The target is a semialdehyde dehydrogenase NAD-binding domain-containing protein from Agaricomycotina.

Target sequence: MTTSATALILGATGQTGQQLFSTLLSSSFYTRIGEYGRRVTADDKVPAASKEKLEQHTIDFEKLDASGLDAKPWDVVFITLGTTKKNAGSAEKFVKIDREYVIDAAKEAKVSQGSENNQRLVYLSSTGANSKSSFLYPQSKGLTEEGLAKLGYKETIVFRPGYLAGTSRGESRVAESIFGTFTGFISHFSNSVEINIGTLGKAIAIAGKLGSDNLPASVGATKVNLDDGTTYTVIGNAGAIELAKLDL

Starting binder: MTDKERRILELIKLFEKFADKFDEELDKAFENNVDDDIIEPMENFFSVSYEIYEEQLEKILKED

In silico complex, binder last:
């Protein structure tokens, strides 16, 4: 078990990403943090004690070769990106571009030492991710998982949380404005497990520290096997809650 | 058409209407440069709704 690691984070300005970022900054295990994104955390929101271990890089996803993502072999690469491009024109186009940006950024951040990669990729997906789905969102999430897993990182760990609690914008307001008749159906059948975004951020950081082989059995992590022999680890909502009980 | 088949079709149609509406609202959000803070909950809500839909579909399919 290593005593320290360096971490790259893509997506620190999203709600879950902010929780992960805060956890990384306060951790003694993560000794160097690279924040990359279209936007980076404002200077006045970074604790003074944490600034020396932080480096921040604004990137253009259309020009990843100039991003600096490949400057260091970061031990752990965290991806919590939610929205990467505005003005895409349609939901279908946005979801595809978002998927391509995630995969291409992770590809750029992969820095192998000789023929071997020693980096751990940790991706925030969602419950229901399914590359075979006929629905836009589950399909795109599933395809992103598969694309990331095939990049050749030492290992890929994927979180599929359920309902995210503690967000700054209420999901009920979104539901009321756009999902009327179906939200009535969902509320009748809704027994979905939820997770606080702070708990989720902590779980993600701990997964980055432990890696797949050192996850407690109580986490209930599973493996996905792709047709080319690639495998990756999946942690569901209950597993994330369980993992967050450990100390970082 | 059996009762089981009718219920499956009704569930599929209900979710398709929801997915179409979600796509429309996501398009509007991008046209209006809505912040990540709104997009993340929208995506999460859809993912949870899809999981509920899949669970209900499986439940009906397993009925005798």
């Amino acid at each position: 078990m290593t005593t320290s690691a360096t971490a790259l984070i893509l997506g620190a300005t999203g709600q879950t990403g902010q929780q992960l970022f805060s956890t990384l900054l306060s951790s003694s295990f993560y000794t160097r943090i690279g924040e990359y994104g279209r936007r980076v955390t404002a200077d006045d929101k970074v604790p003074a004690a944490s600034k020396e271990k932080l480096e921040q890089h604004t990137i253009d996803f259309e020009k990843l070769d100039a991003s600096g993502l490949d400057a260091k072999p970061w031990d752990v690469v965290f991806i919590t990106l939610g929205t990467t491009k505005k003005n895409a024109g349609s939901a279908e186009k946005f979801v595809k571009i978002d998927r391509e940006y995630v995969i291409d950024a992770a590809k750029e951040a992969k820095v192998s030492q000789g023929s071997e990669n020693n980096q751990r990729l940790v991706y925030l997906s969602s419950t229901g991710a399914n590359s075979k789905s006929s629905f836009l969102y589950p399909q795109s999430k599933g395809l992103t998982e598969e694309g990331l897993a095939k990049l050749g990182y030492k290992e890929t760990i994927v979180f599929r949380p359920g309902y995210l609690a503690g967000t700054s914008r209420g999901e009920s307001r979104v539901a009321e404005s756009i999902f009327g008749t179906f939200t009535g159906f969902i509320s009748h059948f809704s027994n979905s497990v939820e997770i606080n975004i702070g708990t989720l951020g902590k779980a993600i950081a701990i997964a980055g520290k432990l890696g797949s082989d050192n996850l407690p059995a109580s986490v209930g992590a599973t493996k996905v096997n792709l047709d080319d022999g690639t495998t990756y680890t999946v942690i569901g909502n209950a597993g994330a809650i369980e993992l967050a009980k450990l100390d970082l | 058409m059996t009762d089981k088949e009718r219920r499956i079709l009704e569930l599929i149609k209900l979710f398709e209407k929801f997915a179409d509406k979600f796509d429309e609202e996501l398009d509007k959000a991008f046209e209006n440069n809505v912040d990540d803070d709104i997009i993340e909950p929208m995506e999460n809500f859809f993912s949870v709704s899809y999981e509920i839909y899949e669970e209900q579909l499986e439940k009906i399919l397993k009925e005798d």

Every structure described here, and every gain, loss or lack of change in binding, is computed rather than measured.

## Round 1: F30L

Binder Phe30, in helix 1, rests against target Phe94. What does F30L do?

It is predicted to be harmless, and the starting design remains the incumbent. Leucine still reaches target Phe94, suggesting that this contact does not require an aromatic ring.

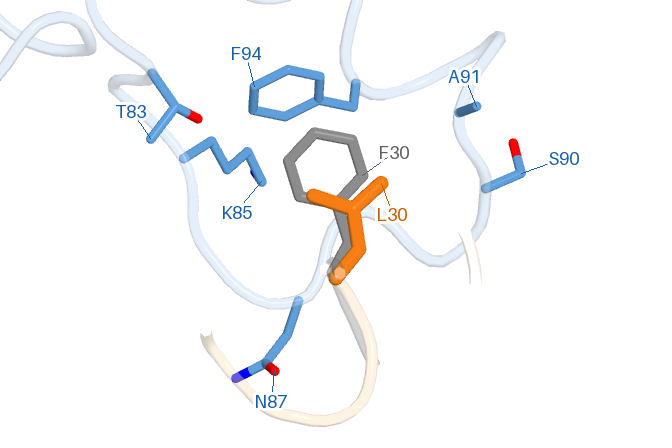
F30L, with the old side chain in gray, the new one in orange, and target residues including Ala91 and Phe94 in blue. These views use one predicted model apiece and draw its polar contacts as dashes; the text follows the consensus of the predictions, so the two can differ.

## Round 2: D23E, E43A, S47H

Binder Asp23 in helix 1 touches target Ala91, while in helix 2 Glu43 meets target Tyr137 and Ser47 hydrogen-bonds to target Ser126. How do D23E, E43A and S47H fare together?

Predicted binding is weaker, so all three are dropped. No reliable bound arrangement emerges. Histidine may crowd the serine's site, but no single mutation can be blamed.

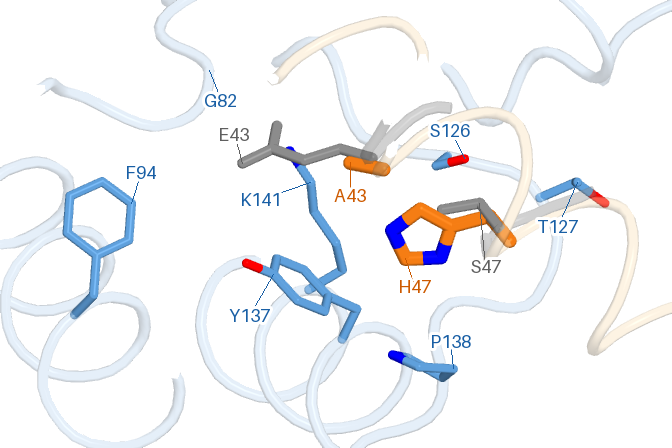
S47H and E43A near target Ser126, Tyr137 and Lys141.

## Round 3: V48I

In helix 2, binder Val48 sits against target Gly162 and Tyr163. What follows when V48I adds one carbon?

Predicted affinity decreases, and valine stays. The binder can no longer be placed with confidence, perhaps because this spot has no room for a larger side chain.

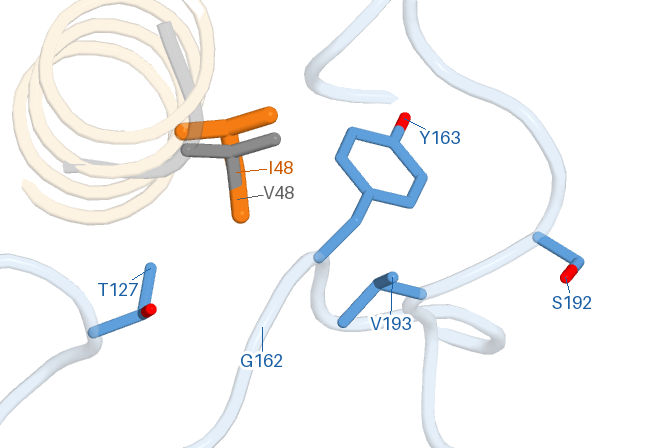
V48I beside target Thr127, Gly162 and Tyr163.

## Round 4: F45M

Binder Phe45, in helix 2, contacts target Ala175 and Phe179. What is the effect of F45M?

Predicted binding is stronger, and this design becomes the incumbent. Methionine lies against target Ile178, Phe179 and Phe182, and its flexible chain may follow this hydrophobic surface better than a rigid ring. Binder Leu11 and Leu14 also gain contact with target Phe189.

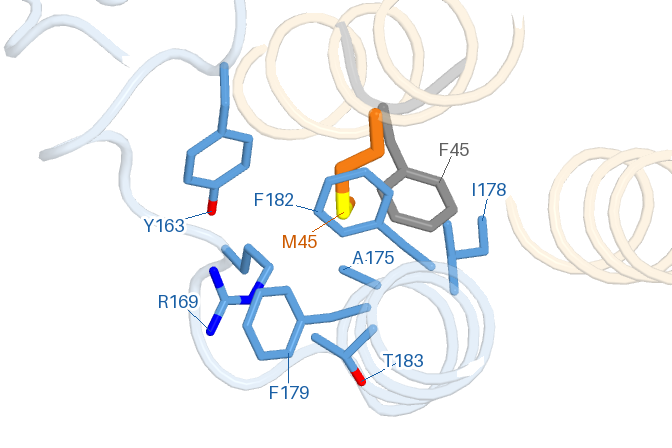
F45M among target Ala175, Ile178, Phe179 and Phe182.

## Round 5: Y50F

Binder Tyr50 in helix 2 touches target Gly128, Phe135 and Pro138 and hydrogen-bonds to Ser133. What happens when Y50F removes its hydroxyl?

Predicted affinity is about the same, and tyrosine is retained. The hydrogen bond and the contact with target Gly128 disappear, but the ring still meets Phe135 and Pro138, which probably matters more.

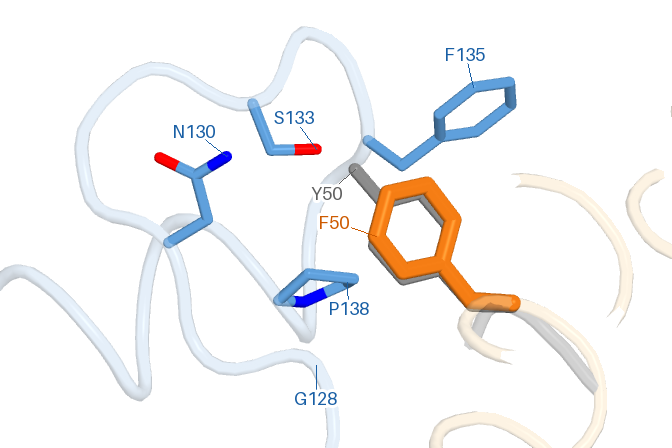
Y50F with target Ser133, Phe135 and Pro138.

## Round 6: F18Q

Binder Phe18 in helix 1 leans on target Thr181, Phe182 and Phe185. How does the polar replacement F18Q fare?

The mutation is predicted to be harmless but is not adopted. Glutamine touches the same residues, so the ring appears dispensable.

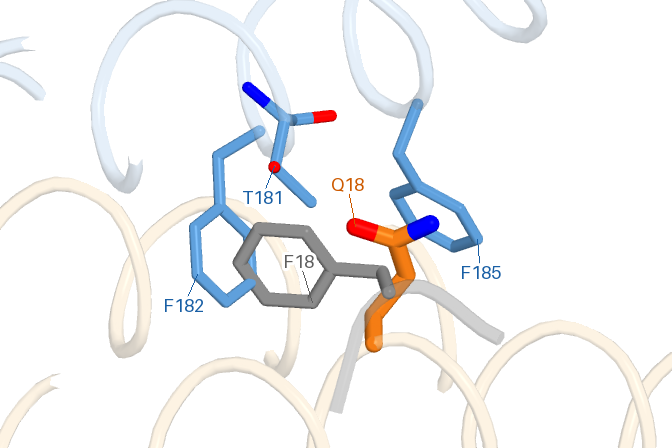
F18Q facing target Thr181, Phe182 and Phe185.

## Round 7: L14F

In helix 1, binder Leu14 meets target Phe185, His188 and Phe189. What comes of enlarging it with L14F?

Predicted binding hardly changes, and the incumbent stands. Phenylalanine keeps only target Phe185, hinting that the other contacts contribute little or that the larger ring compensates.

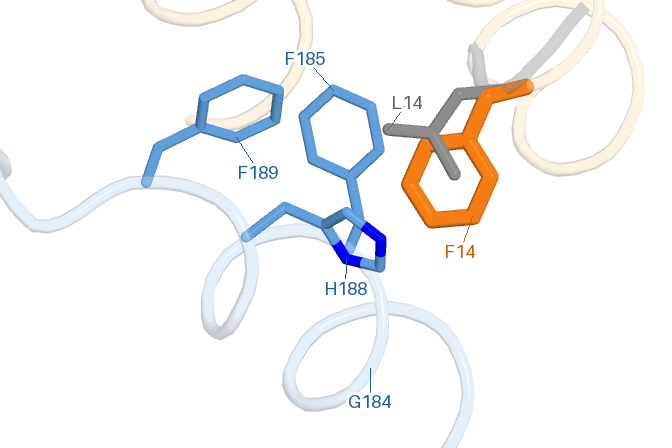
L14F near target Phe185, His188 and Phe189.

## Round 8: F15L, E51M, Q56S

Binder Phe15 in helix 1 contacts target Phe135 and Phe185. In helix 2, Glu51 touches target Thr127 and Gly128, hydrogen-bonding to the latter's backbone, and binder Gln56 meets target Phe189. What do F15L, E51M and Q56S do together?

They leave predicted affinity about level, and none is kept. Leucine retains target Phe135 and methionine target Thr127, while serine finds no lasting partner. The lost contacts may be minor, though opposing effects could cancel.

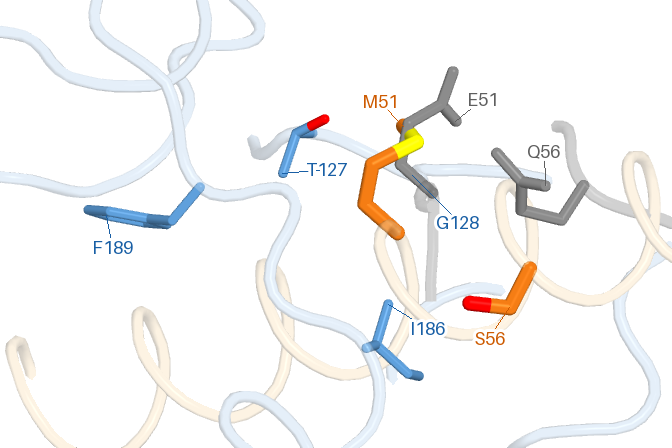
E51M and Q56S with target Thr127, Gly128 and Phe189.

## Round 9: F15R

Binder Phe15 lies against the rings of target Phe135 and Phe185. What if F15R places a positive charge there?

Predicted binding is far weaker, and the mutation is rejected. The modelled complex has no dependable arrangement. Since leucine is tolerated within round 8's combination, the likely problem is burying a charge among hydrophobic groups.

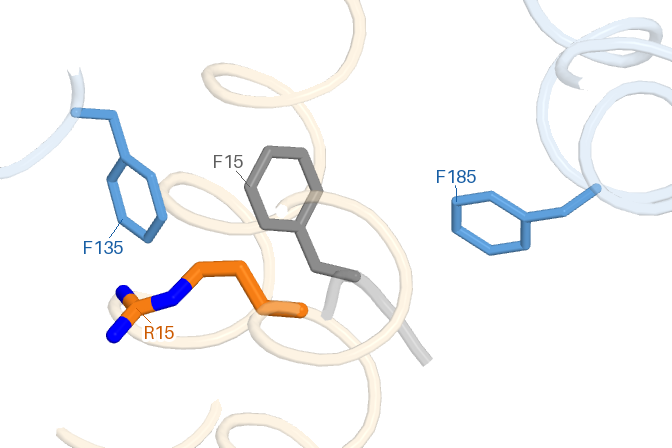
F15R beside target Phe135 and Phe185.

## Round 10: L14A, K21L, F30Q

Along the incumbent's helix 1, Leu14 touches target Phe185, His188 and Phe189, binder Lys21 touches target Thr181, and binder Phe30 now touches target Lys86. How do L14A, K21L and F30Q fare?

The combination is predicted to be harmful and is discarded. Alanine only grazes target Phe185, leucine keeps target Thr181, and glutamine meets target Phe94. Lost hydrophobic surface at binder position 14 or 30 is a plausible cause, but the effects cannot be separated.

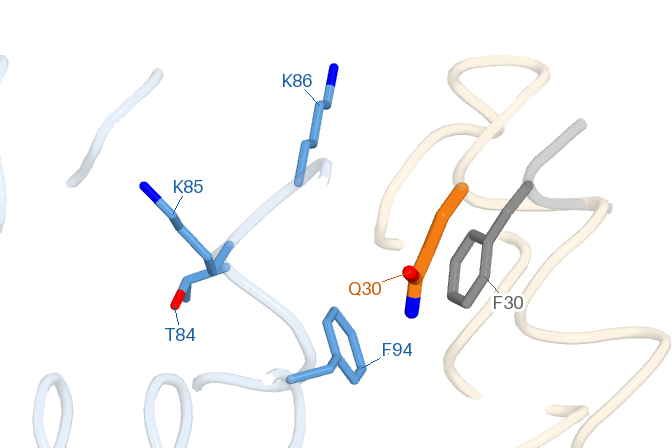
F30Q near target Lys86 and Phe94.

## Round 11: V34D

Binder Val34, in the loop between the helices, only brushes target Lys85 and Ser172. What does V34D change?

Predicted affinity holds steady, and valine remains. Aspartate makes only glancing contact with target Ser172 and Val174, so its charge can probably stay in water.

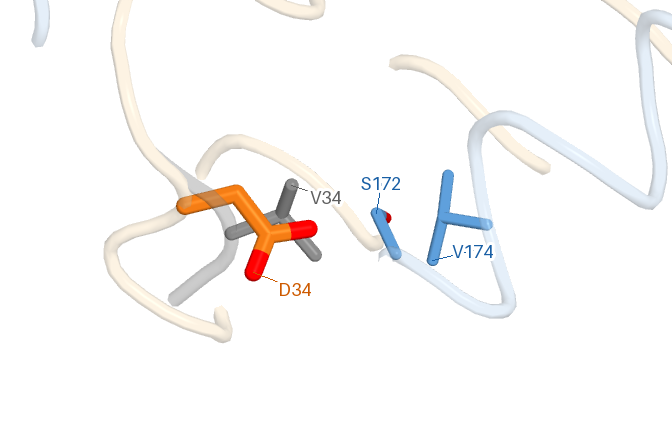
V34D with target Ser172 and Val174.

## Round 12: K28Q

Binder Lys28 in helix 1 scarcely reaches target Val174. What happens when K28Q removes its charge?

Predicted affinity increases greatly, giving a new incumbent. Glutamine is just as marginal a partner for target Val174, so local contacts do not explain the result. New contacts elsewhere may contribute: binder Glu25 hydrogen-bonds to target Thr181, and binder Glu43 reaches target Lys141.

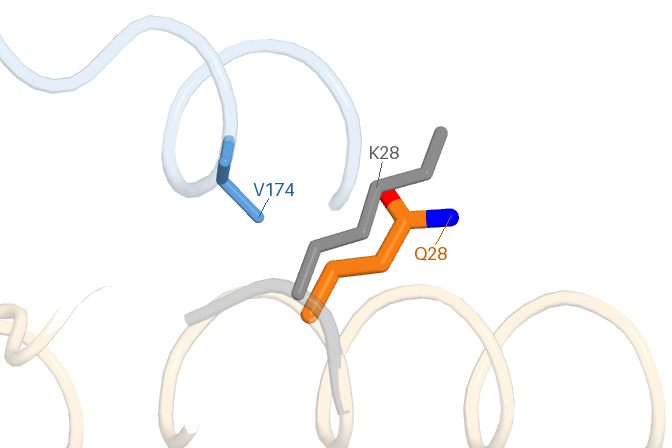
K28Q near target Val174.

## Round 13: P41D

Binder Pro41 in helix 2 rests on target Thr167. How does P41D affect the design?

It is predicted to be very harmful, so proline stays. Yet aspartate hydrogen-bonds to target Gln15 and Thr167 and forms a salt bridge with Arg169. These bonds may not repay the cost of stripping water from the charge, or proline may maintain a useful helix shape.

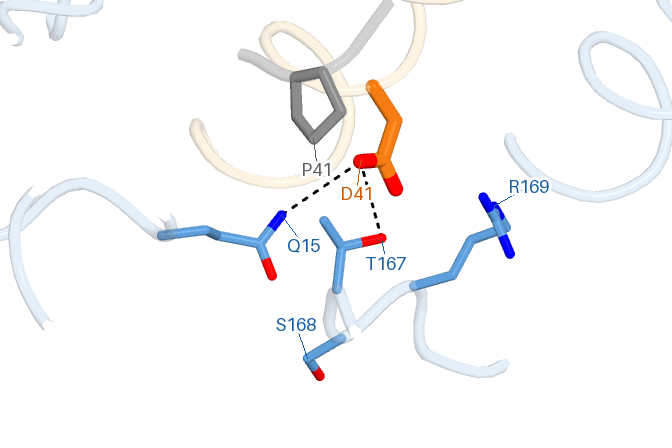
P41D among target Gln15, Thr167 and Arg169.

## Round 14: S49F

In helix 2, binder Ser49 touches target Phe185. What results from adding a ring with S49F?

Predicted affinity decreases sharply, and serine is retained. The ring reaches target Phe182 and Phe185, but binder Leu11, Phe15 and Phe18 lose contact with target Phe189, Phe185 and Thr181, respectively. The added bulk may displace helix 1.

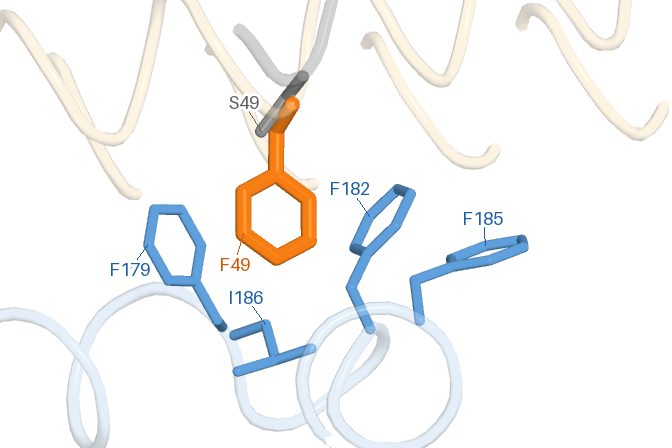
S49F beside target Phe182, Phe185 and Ile186.

## Round 15: L26S, D36E, I52L

Binder Leu26 in helix 1 touches target Tyr137. In helix 2, Asp36 meets target Thr84, and binder Ile52 meets target Ile186 and Phe189. What do L26S, D36E and I52L do together?

They are predicted to be helpful and all enter the incumbent. Serine hydrogen-bonds to target Tyr137. Glutamate forms salt bridges with target Arg38 and Arg39 and a hydrogen bond with Thr84. Leucine keeps isoleucine's partners and adds target Asn191 and Ser192. Better reach and polar pairing may both help, but no mutation can be credited individually.

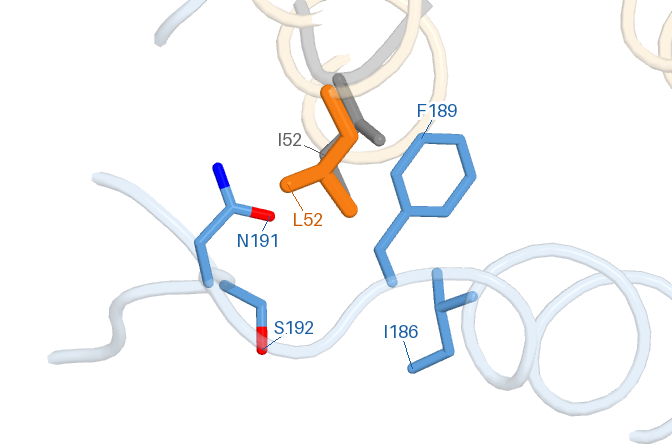
I52L with target Ile186, Phe189, Asn191 and Ser192.

## Round 16: F46Y

Binder Phe46 in helix 2 nestles against target Phe135, Tyr137 and Pro138. What follows when F46Y adds a hydroxyl?

Predicted binding is weaker, and phenylalanine stays. Tyrosine has the same partners, but binder Tyr50 loses its hydrogen bond to target Ser133, and binder Glu43 approaches the like-charged target Asp98. Accommodating the hydroxyl may shift the interface unfavorably.

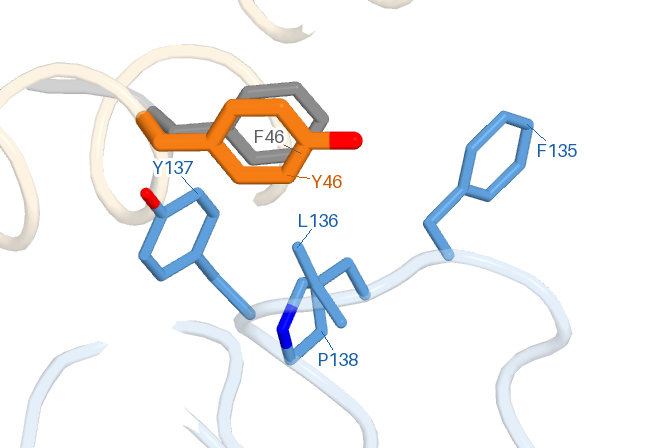
F46Y against target Phe135, Tyr137 and Pro138.

## Round 17: E55L

Binder Glu55 in helix 2 hydrogen-bonds to target Asn191. What is the effect of E55L?

Predicted binding is essentially unchanged, and the incumbent stands. Leucine cannot make that bond and only skims target Asn191, suggesting that the bond is worth little.

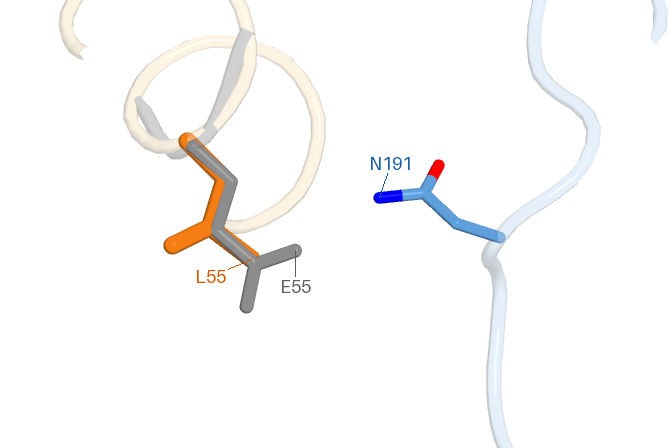
E55L near target Asn191.

## The best design

The best design carries L26S, K28Q, D36E, F45M and I52L, and its predicted binding is far stronger than the starting design's.

Final binder: MTDKERRILELIKLFEKFADKFDEESDQAFENNVDEDIIEPMENMFSVSYELYEEQLEKILKED

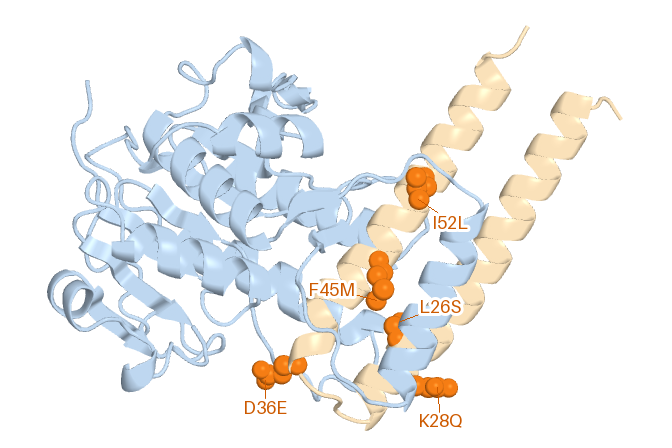
The final complex, with the target in pale blue, the binder in pale orange and the mutated side chains as orange spheres.

## What this target wants

The predictions favor a hydrophobic core with closely fitted side chains. Binder Met45 suits target Phe179 and Phe182, and binder Val48 fits against target Gly162 and Tyr163. Rings at binder positions 46 and 50 cover target Phe135 and Pro138, with phenylalanine preferred at 46. A hydrophobic residue at binder position 15 also meets target Phe135, while binder Leu52 covers target Ile186 and Phe189.

Around this core, the predictions favor binder Gln28 over lysine, and Ser26 and Glu36 in combination with Leu52. Binder Glu40 hydrogen-bonds to target Gln15 and Thr16, and binder Asn44 to the backbone of target Gly162 and Leu164, though neither position is tested by mutation. Binder positions 14, 18, 30, 34 and 55 tolerate the single replacements tried.

The predictions argue against arginine at binder position 15, extra bulk at 48 or 49, a hydroxyl on Phe46, and aspartate in place of Pro41, even where the new side chain makes more contacts.